The binder, an antibody Fv, covers a loop and the arginine-bearing helix that follows it on a ferrous iron transporter FeoA-like domain-containing protein. The patch extends onto a second helix and neighboring strands.

Target: MKTLGDVAVGDSSVIVKLHGTGALRRHLMDMGLIKGTAFKVVKVAPLGDPVQITVRGYELSIRKEEAAIVEVE

Starting design: VH: QVQLQQSGAELVRPGTSVKVSCKASGYTFTDSATQWIKQRPGQGLEWIGVIDQKVGYTDYNANFKGKATLTADKSSSIVYMQLSSLTSDDSAVYFCAREDDDDFIALEYWGQGTTLTVSS VL: DVVMTQTPLSLPVSLGDQASISCSSSQSLLHSDGNTYLHWYLQKPGQSPKLLIYKASNRFSGVPDRFSGSGSGTYFTLKISRVEAEDLGVYFCSQNLQEPETFGGGTKLEIK

In silico complex, binder last:
Amino acid sequence: MKTLGDVAVGDSSVIVKLHGTGALRRHLMDMGLIKGTAFKVVKVAPLGDPVQITVRGYELSIRKEEAAIVEVE
Amino acid sequence: QVQLQQSGAELVRPGTSVKVSCKASGYTFTDSATQWIKQRPGQGLEWIGVIDQKVGYTDYNANFKGKATLTADKSSSIVYMQLSSLTSDDSAVYFCAREDDDDFIALEYWGQGTTLTVSS
Amino acid sequence: DVVMTQTPLSLPVSLGDQASISCSSSQSLLHSDGNTYLHWYLQKPGQSPKLLIYKASNRFSGVPDRFSGSGSGTYFTLKISRVEAEDLGVYFCSQNLQEPETFGGGTKLEIK
């Protein structure tokens, strides 16, 4: 099973499912991370946190813990 | 039917550790996160943390960081909670609980509870 | 953390009475999706909690229609139109809008 945290810099994928608690999922959905949405990984900081992506034409920084619960294609 | 079956009551000495199990059946173990709740008499319900074994995710209430450790065994459909450095404040009933896989809104399924007594 | 406050702590009733239990939160439980993440549970003696009402006003499957939830923002009410013996126990409100999930202190519904 592949997560957003497994996507290499420069690569794109599509969100399949959000895991975790309802509270965490709702937070990620507010940020634009919704099932079926395409994204591209732009940059990953040295310790893997944060992960910077583009989604729907805007940039978003995601914590390592958040990236780990986002299942992707 | 969805069921969460917890391990039996524990009587332990202060300063030791204990491991409580929660076995899930009636649904796919890896599709839903397992949450843990502490209940002391007169202190109500306190959320301990969550484990989502499908993605290897854990998170803890700050009050339980360093106290509780959540792990899972996918092959047996069992989630474990280890409590360390036990004190009398850890004496409580502990529940595992899960949100419904389809709804993700509230804790629909609860285990029967495991009573922990920490005494000298 | 979101603080949940329940009143009363104890609610003595006669069977057939109406009962009303209040819950307030230290901040709004309304999410941008339009839902309010406030829930009610009943814990009967010797049992685990069982979900009664989710998202402020929705009865969970199998919950009798004598139970109703209302409220918005930071103030919520659970009402029981005619208390039956099976309704006795401790009622908890909870919020899961934010981690950690937090619970009210409980209201014990008991016979006078």

Numbering runs sequentially along each chain rather than following an antibody scheme. Binder residues carry VH or VL, and unprefixed residues belong to the target. All structures and outcomes here are a model's predictions, plausible but unverified by measurement.

At the start, VH CDR-H2 lies against the H19–T21 loop, CDR-H3 reaches K17 and R25, and VL meets T21, R26 and D30. Each step is compared with the incumbent, the best design so far.

## Step 1

VH K54A — predicted call: no difference. The CDR-H2 lysine packs on M1 and H19, while alanine keeps only H19. Nearby, VH D52 gains a hydrogen bond to H19, but VH E99 loses its bond to G22. Such exchanges may cancel out. The starting design remains the incumbent.

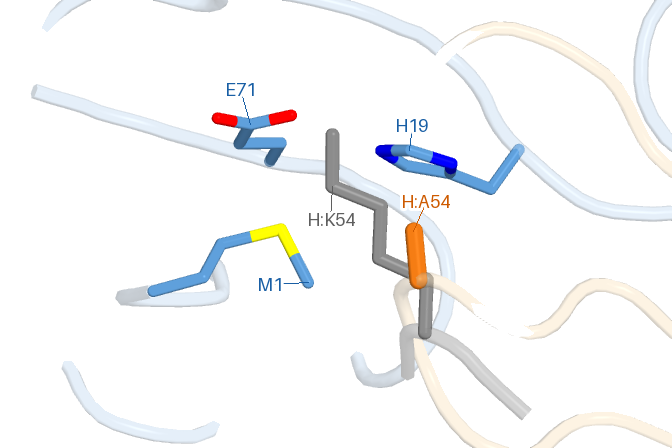
VH K54A beside M1, H19 and E71, with the old side chain gray, the new one orange and target residues blue. Here and below, any dashes link polar atoms that lie close in one sampled model; a bond that most other predictions lack is treated as absent in the text.

## Step 2

Entry for the VL S32V variant. Predicted verdict: impaired binder. The CDR-L1 serine hydrogen-bonds to D30, and with valine the complex cannot be placed reliably. A nonpolar group probably suits that carboxylate poorly. Serine stays.

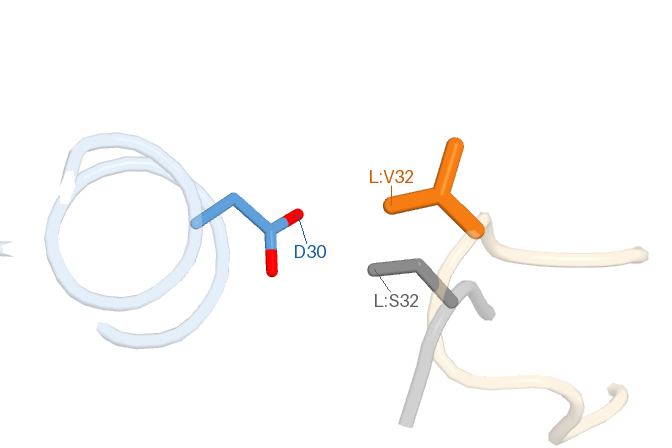
VL S32V beside D30.

## Step 3

Looking at VH V55A with VL N96D, the computed binding verdict is favorable. In CDR-H2, alanine keeps valine's contact with H19 but gives up M1 and I69, and VH D52 gains a hydrogen bond to H19. In CDR-L3, aspartate keeps the backbone hydrogen bond to R26 and adds a salt bridge. Either mutation could be responsible, and both enter the incumbent.

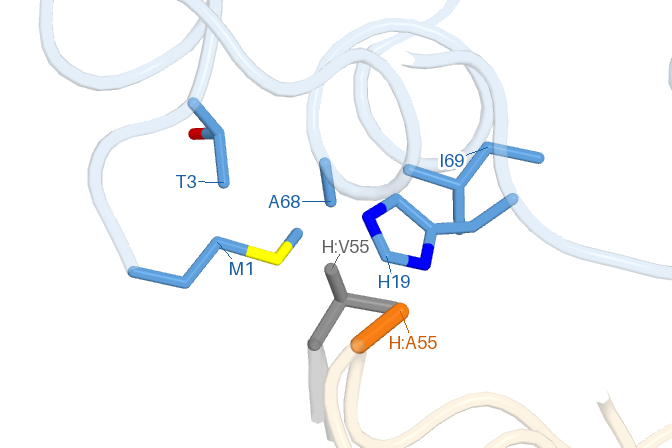
VH V55A with M1, T3, H19, A68 and I69.

## Step 4

Predicted affinity for the target after VH E99L: reduced. This CDR-H3 glutamate bonds to the G22 backbone and pairs with R25. Leucine can do neither and only grazes G22, so the lost polar contacts are the likely cost. Glutamate stays.

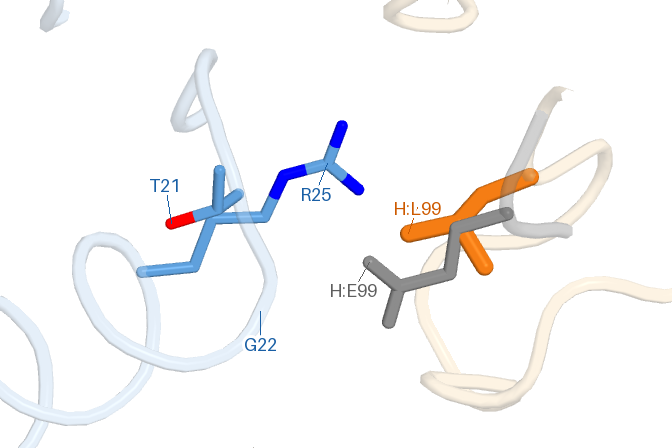
VH E99L near T21, G22 and R25.

## Step 5

VH A55S with VL Y37Q — modelled call: much worse. The alanine rests on H19, and the CDR-L1 tyrosine packs on R26. The variant has no dependable pose. Losing an aromatic face beside the arginine may matter, but the mutations cannot be separated, and both are dropped.

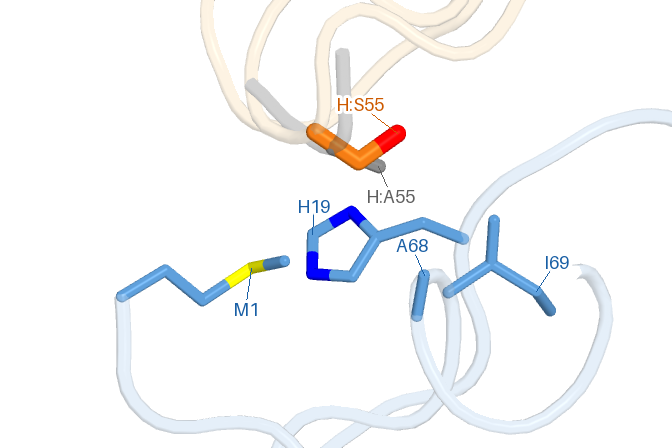
VH A55S with M1, H19, A68 and I69.

## Step 6

Entry for the VH D52Y, VL D33Q variant. Computed verdict: severely impaired binder. VH D52 hydrogen-bonds to both H19 and the G20 backbone, whereas VL D33 only brushes R26. No convincing pose emerges. A bulky ring could disrupt the close fit to the loop, though the pairing leaves that unproven. Neither is kept.

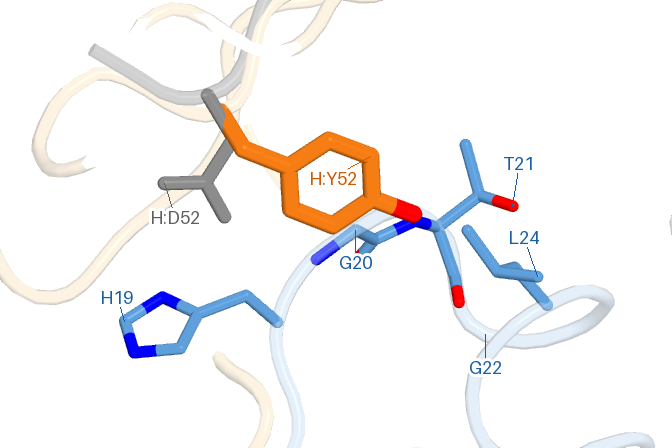
VH D52Y laid onto the earlier pose, with target residues H19, G20, T21, G22 and L24.

## Step 7

Looking at VH E99I with VL E99L, the predicted binding verdict is strongly unfavorable. The VH glutamate engages G22 and R25, and the VL glutamate in CDR-L3 hydrogen-bonds to T21. Neither hydrocarbon replacement can make these bonds, which may explain why the pose becomes uncertain. The incumbent holds.

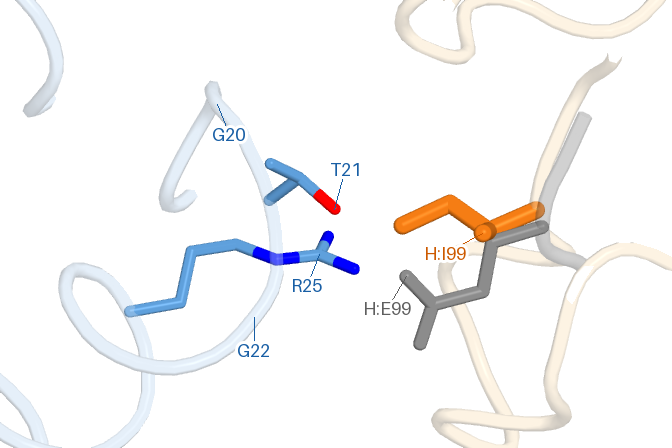
VH E99I near G20, T21, G22 and R25.

## Step 8

Expected affinity after VL H31L: reduced. The CDR-L1 histidine packs on R26 and hydrogen-bonds to D30, while leucine simply packs on M29 and D30. CDR-H3 also loses contacts with G22 and K17. The new packing apparently fails to repay these losses, and histidine stays.

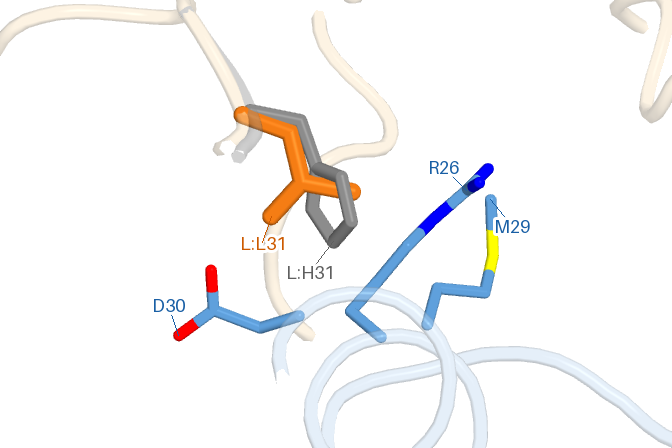
VL H31L with R26, M29 and D30, the old binder laid onto the new pose.

## Step 9

VL D33S with VL D96S — predicted call: worse. VL residue 33 moves from skimming R26 to skimming D30. Serine at VL 96 keeps the backbone bond to R26 but loses the salt bridge. The pose shifts, and VH Y57 leaves L24 and I69. The missing charge pair is a plausible cause, though not isolated here. Both mutations are dropped.

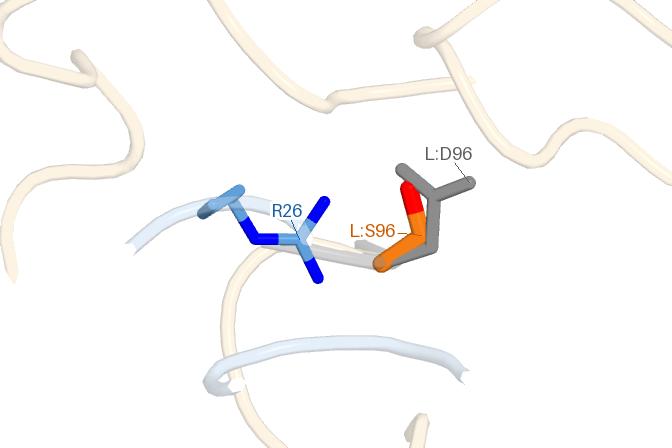
VL D96S beside R26, the old binder laid onto the new pose.

## Step 10

Entry for the VL D96Q variant. Modelled verdict: greatly impaired binder. Glutamine also keeps the backbone bond to R26 and loses the salt bridge. As a lone mutation, it gives clearer evidence that R26 favors a short, negatively charged partner here. Aspartate stays.

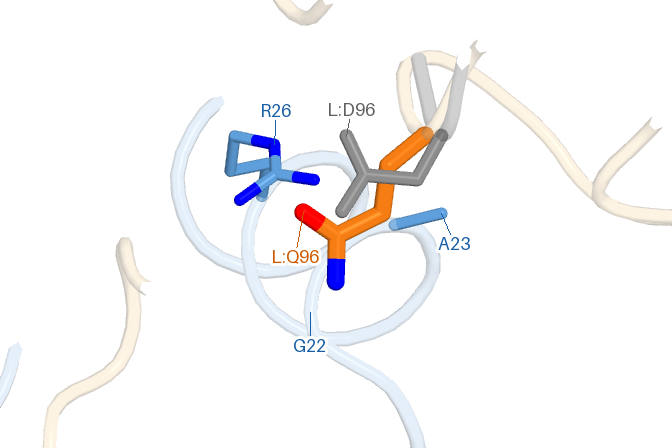
VL D96Q near G22, A23 and R26.

## Step 11

Looking at VH D31G, the computed binding verdict is strongly unfavorable. In the incumbent, this CDR-H1 aspartate forms a salt bridge with K17. Glycine only grazes H19, and the contacts of VH D52 with H19 and VH Y57 with G20 disappear. Lost charge and added flexibility may both contribute. The mutation is dropped.

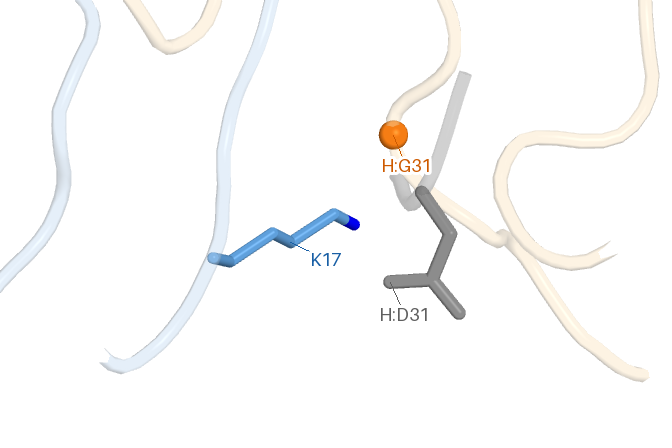
VH D31G beside K17.

## Step 12

Predicted affinity after VH A55H with VH F104K: sharply reduced. The alanine sits against H19, and the CDR-H3 phenylalanine packs along G22, R25, R26 and M29. The model finds no reliable pose. Histidine could crowd the loop, and lysine could be repelled by the arginines. Neither is carried forward.

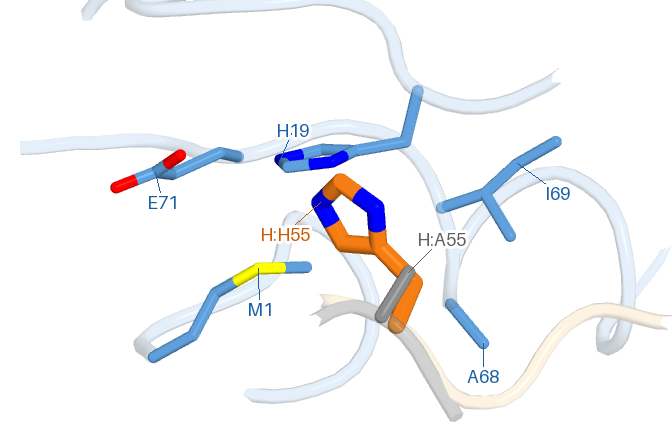
VH A55H laid onto the earlier pose, with M1, H19, A68, I69 and E71.

## Step 13

VL E99Q — predicted call: better. Glutamine keeps the hydrogen bond to T21, though with less packing, and VH D101 gains a backbone hydrogen bond to R25. Threonine needs no charged partner, so a neutral amide may make the bond at a lower cost in shed water. The mutation joins the incumbent.

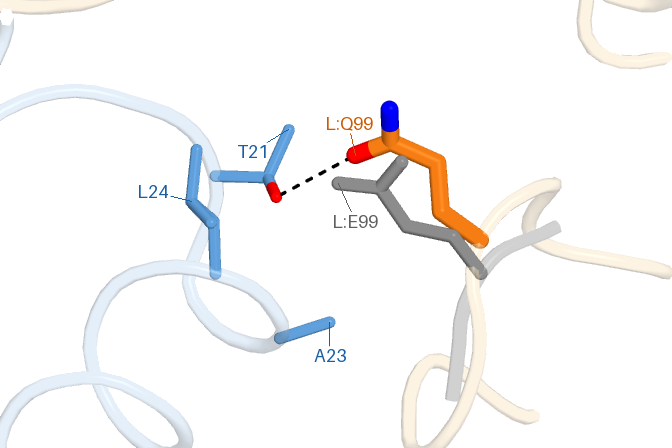
VL E99Q near T21, A23 and L24.

## Step 14

Entry for the VL E101Y variant. Computed verdict: improved binder. This CDR-L3 glutamate has no lasting target contact. Tyrosine packs on T21 and A23 and hydrogen-bonds to the backbone of G22 and A23, at the start of the helix. That seems to outweigh losing the VH E99 salt bridge to R25 and the VL H31 bond to D30. This variant becomes the incumbent.

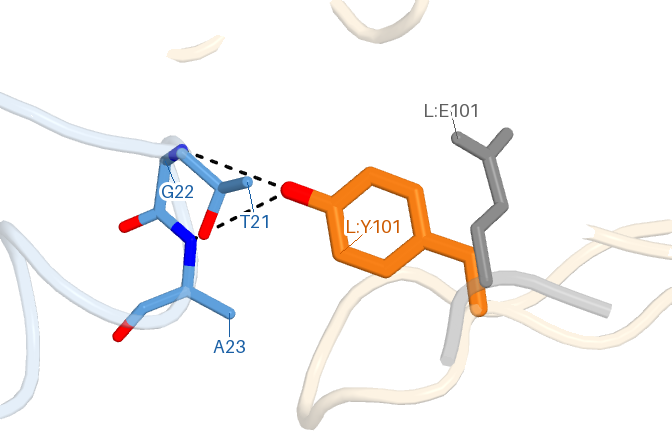
VL E101Y with T21, G22 and A23.

## Step 15

Looking at VH Y57F with VL D96F, the modelled binding verdict is strongly unfavorable. The CDR-H2 tyrosine packs on G20, L24 and I69, and the aspartate pairs with R26. The variant's pose is unresolved. The result fits the earlier replacements of VL D96, so it says little about the tyrosine's hydroxyl. Both are dropped.

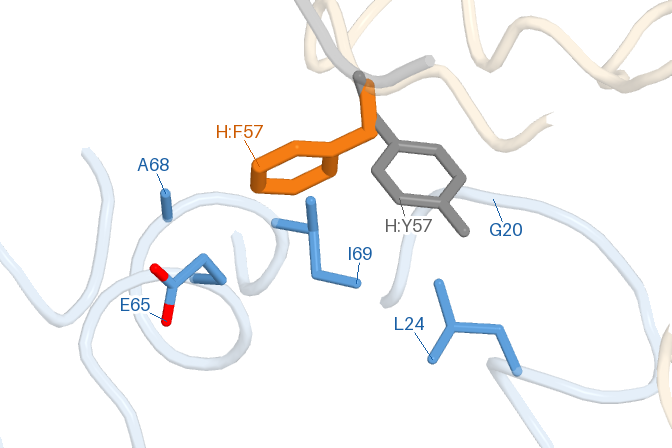
VH Y57F laid onto the earlier pose, with G20, L24, E65, A68 and I69.

## Step 16

Expected affinity after VH A55V: sharply reduced. Alanine now packs on H19 and I69. Restoring valine adds M1, but VH D52 loses its hydrogen bond to H19. This isolates one mutation from step 3, in a later background, and suggests that a small side chain lets the neighboring bond form. Alanine stays.

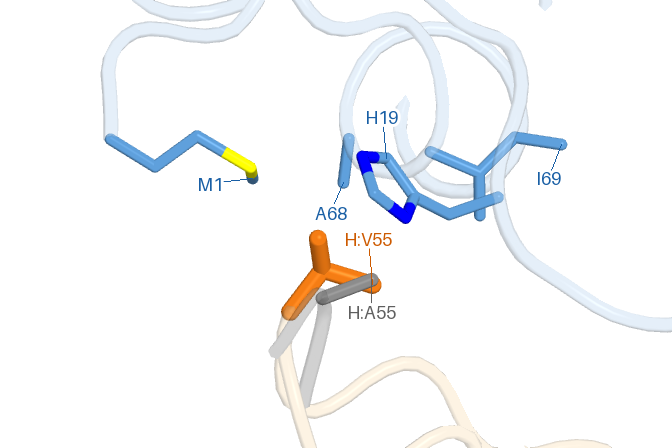
VH A55V with M1, H19, A68 and I69.

## Step 17

VH S32E with VL Q98Y — predicted call: much worse. The CDR-H1 serine has no persistent target contact, and the CDR-L3 glutamine only brushes A23, yet the variant has no trustworthy pose. The contacts do not explain this result. Neither mutation is kept.

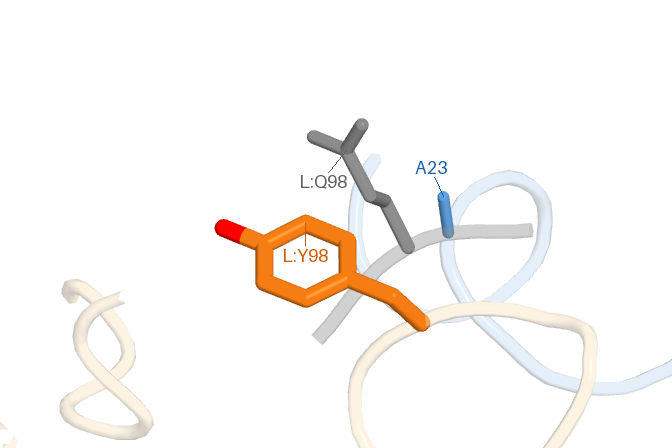
VL Q98Y beside A23.

## The final design

The best design is the incumbent from step 14, carrying VH V55A and VL N96D, E99Q and E101Y. It is predicted to bind far better than the start, and its interface is modelled with confidence.

Final design: VH: QVQLQQSGAELVRPGTSVKVSCKASGYTFTDSATQWIKQRPGQGLEWIGVIDQKAGYTDYNANFKGKATLTADKSSSIVYMQLSSLTSDDSAVYFCAREDDDDFIALEYWGQGTTLTVSS VL: DVVMTQTPLSLPVSLGDQASISCSSSQSLLHSDGNTYLHWYLQKPGQSPKLLIYKASNRFSGVPDRFSGSGSGTYFTLKISRVEAEDLGVYFCSQDLQQPYTFGGGTKLEIK

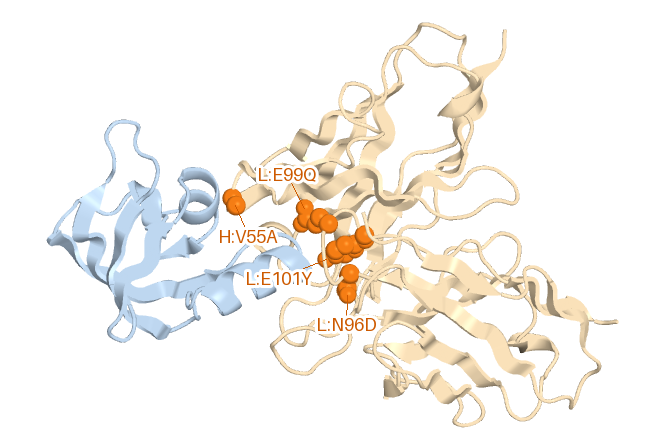
The final complex, with the target pale blue, the binder pale orange and side chains that differ from the start as orange spheres.

## What this target wants

Along the helix, the predictions favor aspartate at VL 96 to pair with R26, with the rings of VL H31, VL Y37 and VH F104 packed around that arginine. D30 is best met by a small hydrogen-bond donor such as VL S32.

Around the loop, they favor polar partners: VH D52 for H19 and G20, VH E99 for the G22 backbone, and neutral glutamine at VL 99 for T21. Tyrosine at VL 101 adds both packing and bonds to the target's backbone, while VH Y57 covers L24 and I69. VH 55 does best as alanine. Aspartate at VH 31 is preferred to glycine, although its K17 salt bridge is not evident in the final model.

The predictions disfavor removing the charge at VL 96, enlarging VH 55, and putting aliphatic side chains at VH 99, VL 31 or VL 32. Support for VH D52, VH Y57, VH F104 and VL Y37 is less direct, since each is changed only alongside another mutation.